The target is a PRD domain-containing protein from Fusobacterium, and the sequence used here may be a single domain of it. The site bound by the nanobody (VHH) combines helical surface, a short strand and neighbouring loops.

Target sequence: MKELLKDVQTRLKMSDEEFDMYLPDAEHTTKILKEEKIEFLPDFKLVFYAHMISLAKRLKEDIALDCGDDCPEDEVEREAIEVSEKIIIPLAEKYKRDLNRMEIVLAAIQLQLAMEMQKEN

Starting nanobody: QVQLQESGGGLVQAGGSLRLSCAASGGTISDYDMGWFRQAPGKEREFVAASDRYLGLRYYADSVRGRFTISRDNAKNTVYLEMNSLKPEDTAVYYCAAGQSEDDVDFGPEDWSFWGQGTQVTVSS

The two are predicted to dock like this:
């Protein structure tokens, strides 16, 4: 986990000071993933945590995300949406932001992929 | 190397609308994350909106959400910022930017590689 988070920090080009502000959010994400028994393959895990730290930064800086031309909401199963909500709703509350539905959907896409890959093993 | 030219700025009354254009040359906009930033006198350059190169996701600062829309026209190699319900606090020089993040779009100016010259938007009371 420590090596993964160093790789995430390097990938995002964040200073130690900035990245340390988001470490509790990464720990929260890890806690929910463990409770839900979700495991990513290593390369996908790096991408997912990079996304989740970027999401936390958007919450801190109050940046809204919107769907482009193709909104993938209908392609995501309810199970993945529920896990995404468990991660993101407490983060939105922490940063005192309104819940952004696209943030829920985008994280759920990656969670769904991880859940599907686990079933095939 | 991509070069960016903004146009469409001007003077408009509060509540009015403007459409900014950013024409790209020397590169293709579909290869870049495209963004808009603005800078008011005495303030830091701040993020306004972006469109990523992979999914076309749109990112908006809270101050412009619901009023501004970023879009692309790949055939014209041009990015737009449609600005509605303009307020005096929207007064700034608006800059188009291009970048290539491996991850989610960044909203800090330092992560964007190519910039236009800027176009002035002035919103009067």
């Amino acid at each position: 986990m420590k090596e993964l988070l160093k790789d995430v920090q390097t990938r995002l080009k964040m200073s130690d000071e900035e990245f340390d502000m988001y470490l509790p959010d990464a720990e929260h994400t890890t806690k929910i993933l463990k409770e839900e028994k979700i495991e990513f393959l290593p390369d996908f895990k790096l991408v997912f945590y990079a996304h989740m730290i970027s999401l936390a930064k958007r919450l801190k800086e109050d940046i809204a995300l919107d769907c482009g031309d193709d909104c993938p909401e209908d392609e995501v199963e309810r199970e993945a949406i529920e896990v995404s909500e468990k991660i993101i709703i407490p983060l939105a509350e922490k940063y005192k932001r309104d819940l952004n539905r696209m943030e829920i959907v985008l994280a759920a896409i990656q969670l769904q992929l991880a859940m599907e890959m686990q079933k095939e093993n | 190397q991509v070069q960016l030219q903004e146009s469409g700025g001007g003077l408009v009354q509060a509540g009015g609308s403007l459409r900014l254009s950013c024409a790209a040359s020397g590169g293709t906009i579909s290869d870049y994350d495209m963004g808009w930033f603005r800078q008011a006198p005495g303030k830091e350059r701040e993020f306004v909106a972006a469109s990523d190169r992979y999914l076309g996701l749109r990112y908006y600062a809270d101050s412009v959400r619901g009023r501004f829309t970023i879009s692309r026209d790949n055939a014209k190699n041009t990015v737009y910022l449609e600005m509605n319900s303009l307020k005096p606090e929207d007064t700034a020089v608006y800059y188009c930017a291009a970048g290539q993040s491996e991850d989610d779009v960044d909203f800090g100016p330092e992560d964007w590689s190519f910039w236009g010259q800027g176009t002035q938007v002035t919103v009067s009371s």

Numbering is sequential along each chain and follows no antibody scheme. At the outset, the binder's CDR2 and adjoining framework lie along the target's I63–D66 strand, while CDR3 reaches helical residues including R11, H51 and R58. All structures and outcomes described here are predictions from a model and have not been checked by experiment.

## Candidate 1: positions 57, 102 and 103

The binder receives L57→Y, E102→L and D103→L. In CDR2, L57 rests against the target's L65 and L106. In CDR3, E102 grazes the target's R11, while D103 forms a salt bridge with R11 and also contacts L12. Predicted affinity decreases sharply, and the model finds no reliable binding pose. Removing negative charge near R11 could be responsible, as could crowding by the larger tyrosine, but the effects cannot be separated.

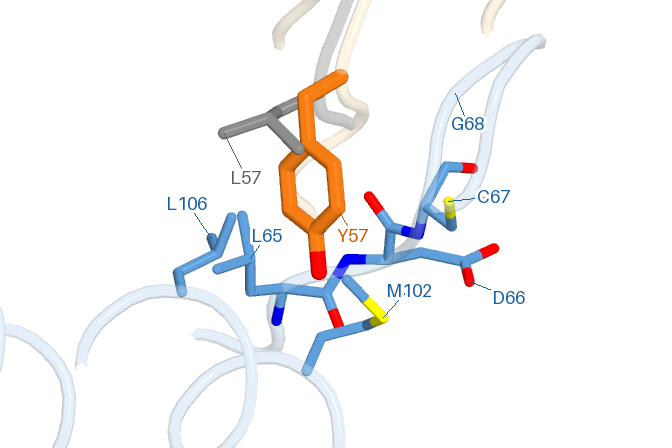
L57→Y overlaid on the earlier pose near the target's L65, M102 and L106, with the old side chain gray, the new one orange and target residues blue. These views use one predicted model apiece and draw its polar contacts as dashes; only those that persist from model to model count as bonds in the text.

## Candidate 2: positions 54, 100 and 103

This candidate combines Y54→N, Q100→E and D103→E. Neither Y54 nor Q100 has a persistent contact with the target, whereas D103 pairs with the target's R11. The result is far inferior by the score, with no dependable pose. Only the replacement at 103 alters an established contact, which makes it the main suspect, although the others could act through loop shape.

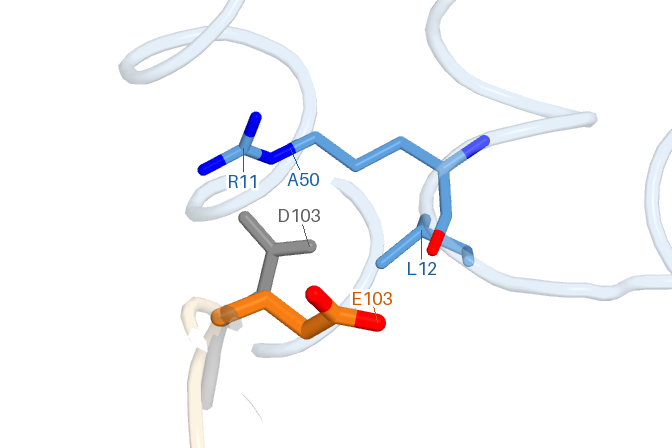
D103→E with the target's R11, L12 and A50.

## Candidate 3: position 103

Here D103→E is made alone, lengthening the acidic side chain that meets the target's R11 and L12. Computed binding goes down steeply, and again the nanobody cannot be placed with confidence. This replacement is therefore enough to account for the previous result. Since the charge is conserved, the likely issue is reach: an extra methylene may carry the carboxylate out of position.

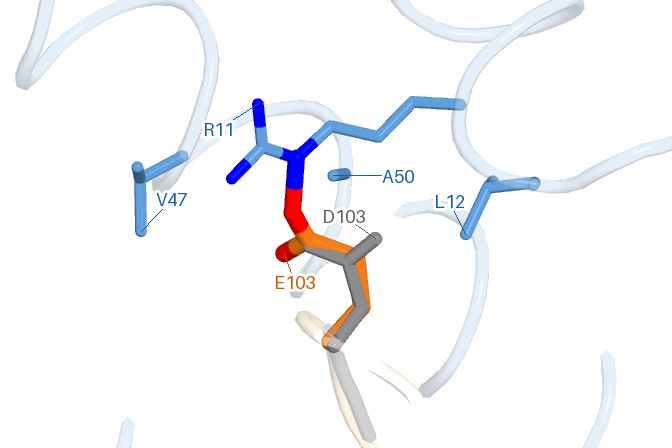
D103→E among the target's R11, L12, V47 and A50.

## Candidate 4: position 59

Y59→K replaces a CDR2 tyrosine that lies against the target's R58, I63 and L65. The modelled interface deteriorates severely, leaving no well-defined complex. Lysine lacks a broad ring to cover the hydrophobic residues, and it would probably bring a positive charge close to the target's arginine.

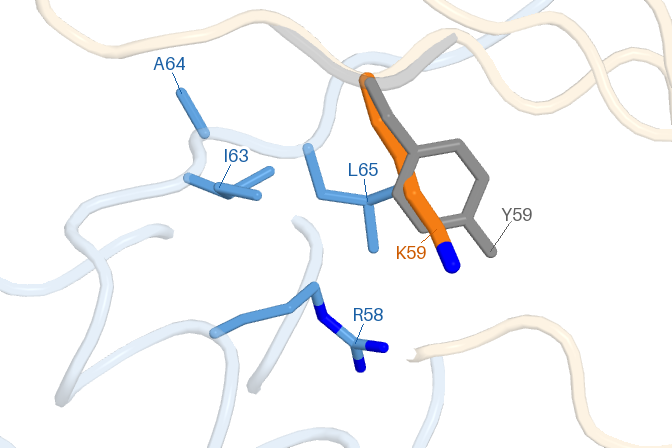
Y59→K overlaid on the earlier pose, with the target's R58, I63 and L65.

## Candidate 5: position 59

Y59→R puts arginine in place of the same ring, beside the target's R58, I63 and L65. There is a large decrease in predicted affinity, and no credible pose emerges. Arginine has a flat end group that can stack, but as a flexible cation it seems a poor substitute for an aromatic ring on this patch.

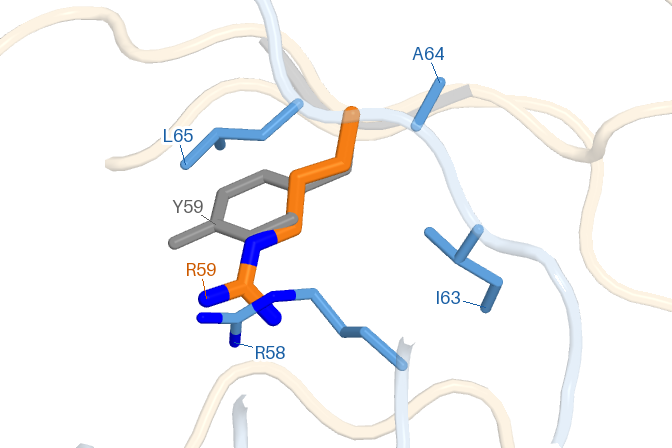
Y59→R superimposed on the earlier pose, beside the target's R58, I63 and L65.

## Candidate 6: position 59

Y59→F removes only the hydroxyl from the ring that contacts the target's R58, I63 and L65. This candidate is inferior by the score, though less so than the charged versions. Phenylalanine touches the same target residues, suggesting that the ring is what holds the pose. The contacts do not explain why the hydroxyl helps.

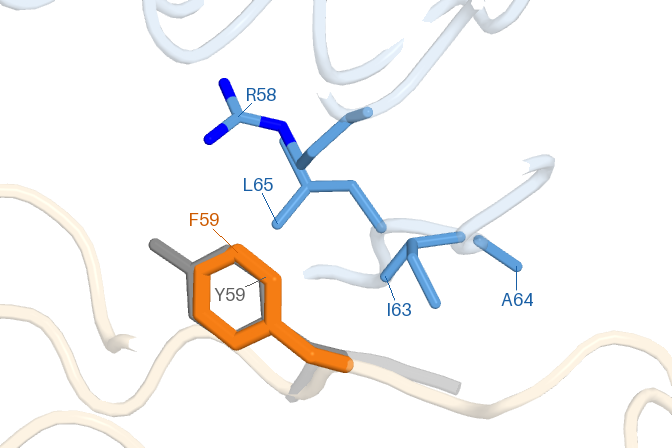
Y59→F with the target's R58, I63, A64 and L65.

## Candidate 7: position 107

F107→I exchanges an aromatic CDR3 residue, which leans on the target's R58 and I63, for a branched aliphatic one. The modelled interface improves, and this candidate becomes the running best. I107 keeps the contact with I63 and now meets the target's K57 and E61 in place of R58. The smaller side chain may fit more easily between I63 and the hydrocarbon stems of those charged residues.

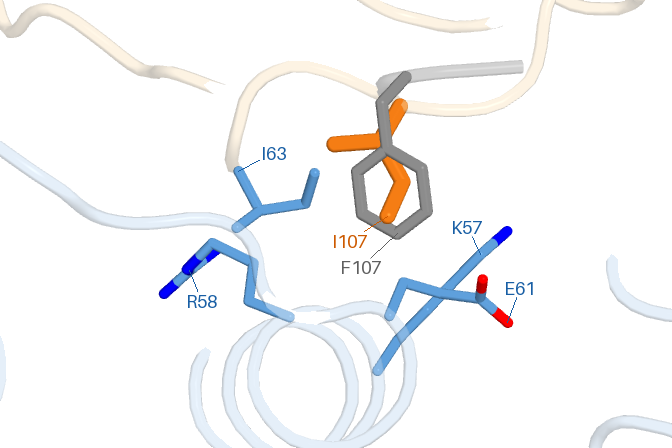
F107→I with the target's K57, R58, E61 and I63.

## Candidate 8: position 111

D111→N neutralises a CDR3 aspartate that makes only glancing contact with the target's K13. Computed binding goes up, so the replacement joins I107 in the running best. N111 settles against K13 more fully. Giving up an acid near a lysine might seem costly, but the aspartate had no salt bridge to lose, and a neutral amide may be easier to bury partly.

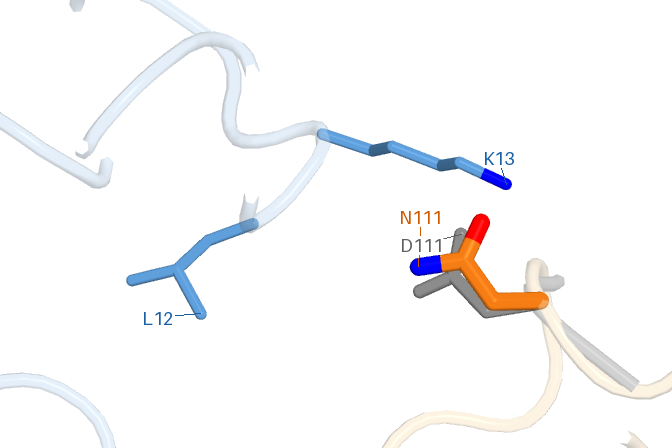
D111→N with the target's L12 and K13.

## Candidate 9: position 59

Y59→N substitutes a small amide for the tyrosine covering the target's R58, I63 and L65. Against the running best, predicted affinity decreases greatly and the pose becomes uncertain. Asparagine is uncharged, so repulsion cannot be the whole explanation at this position. Loss of the ring's packing surface fits all the variants so far.

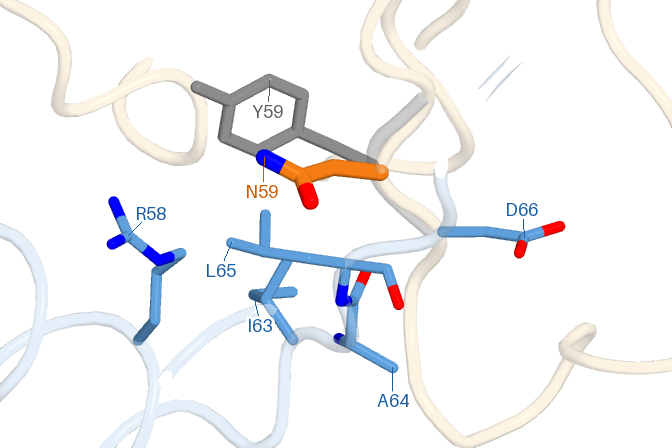
Y59→N overlaid on the earlier pose, near the target's R58, I63 and L65.

## Candidate 10: positions 58, 59 and 102

The replacements are R58→H, Y59→N and E102→A. The binder's R58 touches the target's D66 and shares a backbone hydrogen bond with it, Y59 covers the patch around the target's I63, and E102 forms a salt bridge with the target's R11 in the running best. The modelled interface deteriorates drastically, with no trustworthy pose. Y59→N has this effect alone, so little can be concluded about the other replacements.

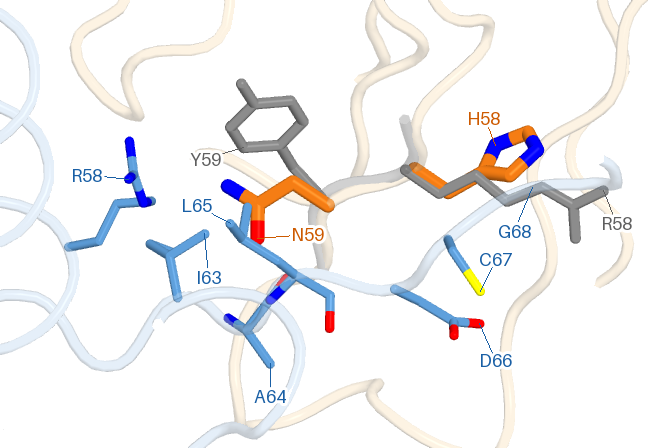
The binder's R58→H and Y59→N overlaid on the earlier pose, with the target's R58 and I63–G68.

## Candidate 11: positions 57, 102 and 107

L57→V, E102→Y and I107→R are made together. In the running best, L57 nestles among the target's L65, C67, M102 and L106, E102 pairs with the target's R11, and I107 contacts the target's K57, R58, E61 and I63. Computed binding goes down heavily, and no convincing complex forms. Valine may underfill the hydrophobic patch, tyrosine cannot keep the salt bridge, and arginine would sit beside positive residues. Any of these could contribute.

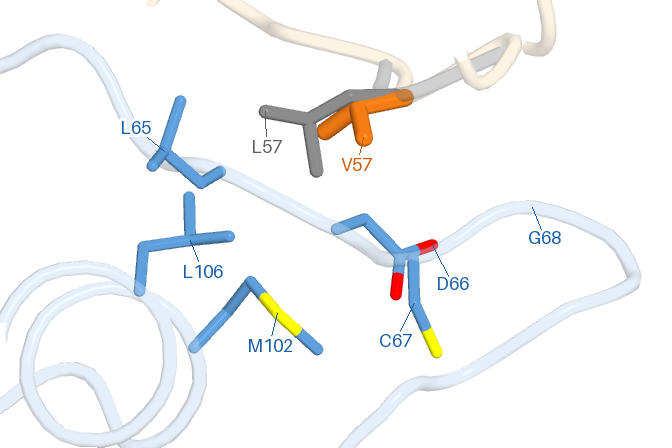
L57→V superimposed on the earlier pose, with the target's L65, C67, M102 and L106.

## Candidate 12: position 56

G56→E adds an acidic side chain at a CDR2 position with no lasting target contact. The candidate is inferior by the score and is set aside. E56 only brushes the target's G68, gaining little. The contacts offer no clear cause, although the loop may rely on backbone angles that glycine adopts most easily.

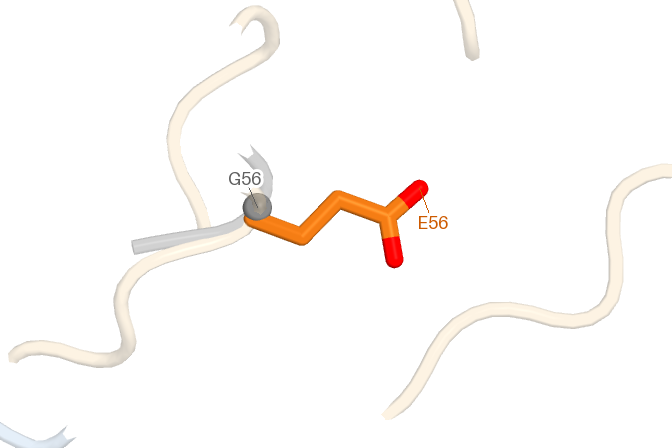
G56→E, with no target residue near enough to be drawn.

## Candidate 13: positions 57, 59 and 107

This candidate carries L57→T, Y59→N and I107→L. The original residues all provide packing: L57 around the target's L65 and L106, Y59 on its R58, I63 and L65, and I107 on its K57, R58, E61 and I63. Predicted affinity decreases by a wide margin, and the binding mode is unresolved. Because Y59→N suffices for such a loss, tolerance of threonine at 57 or leucine at 107 remains unknown.

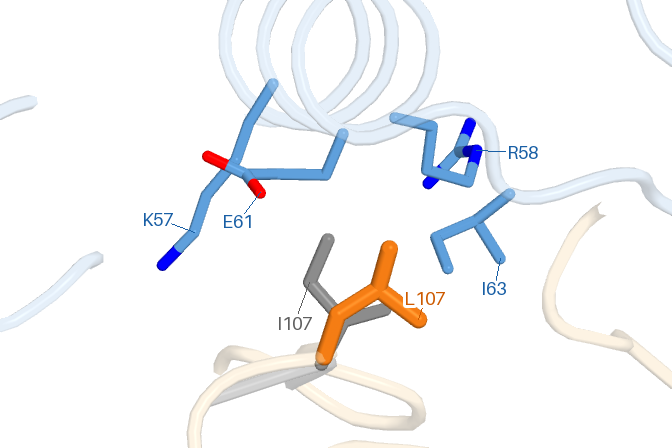
I107→L overlaid on the earlier pose, with the target's K57, R58, E61 and I63.

## Candidate 14: position 59

Y59→V places a small hydrophobic side chain where tyrosine meets the target's R58, I63 and L65. A severe deterioration of the modelled interface follows, without a reliable pose. Hydrophobicity alone appears insufficient, probably because valine is too short to span the patch. Among the replacements tried here, only phenylalanine preserves the binding mode.

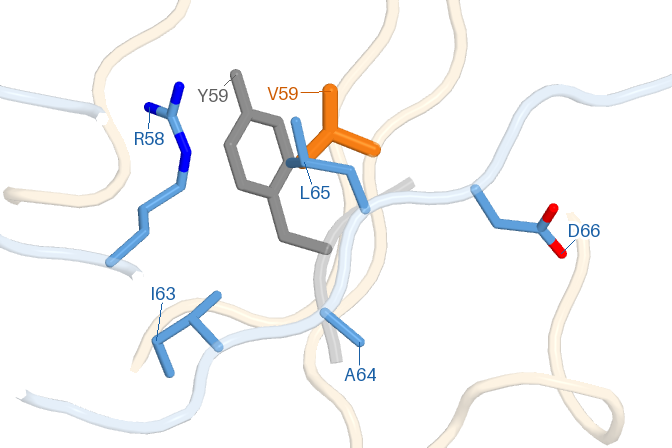
Y59→V with the target's R58 and I63–D66.

## Candidate 15: position 106

D106→M replaces a CDR3 aspartate that forms a salt bridge with the target's K57 in the running best. Computed binding goes down markedly. M106 contacts the target's L12 instead, and the binder's N111 loses its contact with the target's K13. The new hydrophobic contact apparently cannot make up for leaving K57 without an acidic partner, and the loop may also shift.

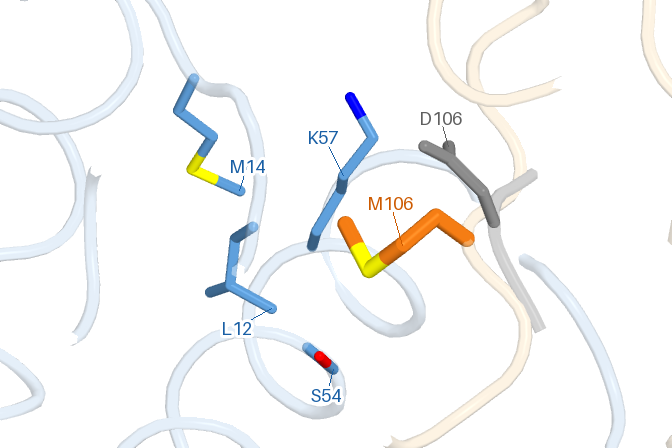
D106→M with the target's L12, M14, S54 and K57.

## Candidate 16: positions 106, 108 and 113

CDR3 receives D106→P, G108→D and S113→D. Beforehand, D106 pairs with the target's K57, G108 just reaches that lysine, and S113 has no regular target contact. The combination is superior by the score and is carried forward whole as the running best.

D108 takes over the salt bridge with K57, despite lying near the target's like-charged E18. Neither P106 nor D113 makes a stable target contact. Elsewhere, the binder's D103 regains contact with the target's L12, while E102 loses its bridge to the target's R11. Supplying another acid for K57 may explain why D106 can be given up here, and proline may stiffen the loop, but no single replacement can be credited with the gain.

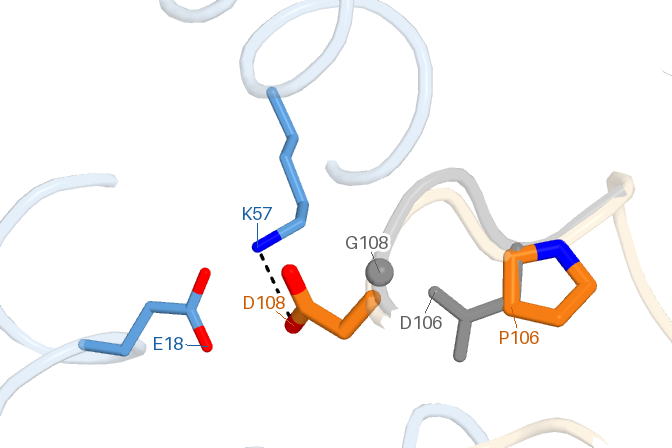
G108→D and D106→P with the target's E18 and K57.

## Candidate 17: position 108

D108→I removes the acid that pairs with the target's K57 and lies close to its E18. Predicted affinity decreases strongly, so D108 stays. Isoleucine makes only slight contact with K57. The binder's I107 also loses contact with the target's R58, while its D104 gains packing there. As with D106→M, leaving K57 unpaired accompanies a large loss, suggesting that the salt bridge outweighs any repulsion from E18.

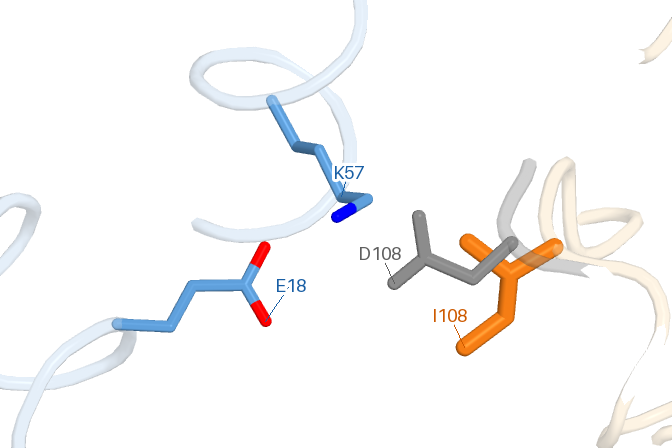
D108→I with the target's E18 and K57.

## The resulting design

The best design overall is candidate 16, which carries D106→P, F107→I, G108→D, D111→N and S113→D, all in CDR3. It is far superior to the starting nanobody by the score, and its interface is predicted with confidence.

Final nanobody: QVQLQESGGGLVQAGGSLRLSCAASGGTISDYDMGWFRQAPGKEREFVAASDRYLGLRYYADSVRGRFTISRDNAKNTVYLEMNSLKPEDTAVYYCAAGQSEDDVPIDPENWDFWGQGTQVTVSS

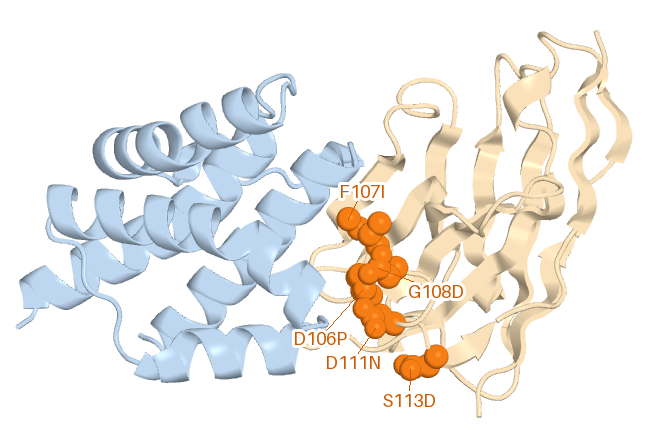
The whole final complex, with the target pale blue, the binder pale orange and side chains that differ from the start shown as orange spheres.

## What the predictions favor

Along the target's strand, the predictions favor backbone pairing supported by hydrophobic packing. The binder's R58, Y60 and D62 form backbone hydrogen bonds with the target's D66, A64 and D62, respectively. The binder's F47 covers the target's I63, and its L57 meets the target's L65, C67 and L106, though none of these positions is varied alone. Binder position 59 needs an aromatic ring, preferably tyrosine, over the target's R58, I63 and L65.

On the target's helices, the predictions favor well-placed acids facing basic residues. The binder's D103 pairs with R11, its D104 pairs with R58 and hydrogen-bonds to H51, and its D108 pairs with K57. Isoleucine is preferred to phenylalanine at binder position 107, and asparagine to aspartate at 111, beside the target's K13.

The changes to avoid are a small or positively charged residue at binder position 59, glutamate at 103 or 56, and hydrophobic replacements that leave the target's K57 without an acidic partner.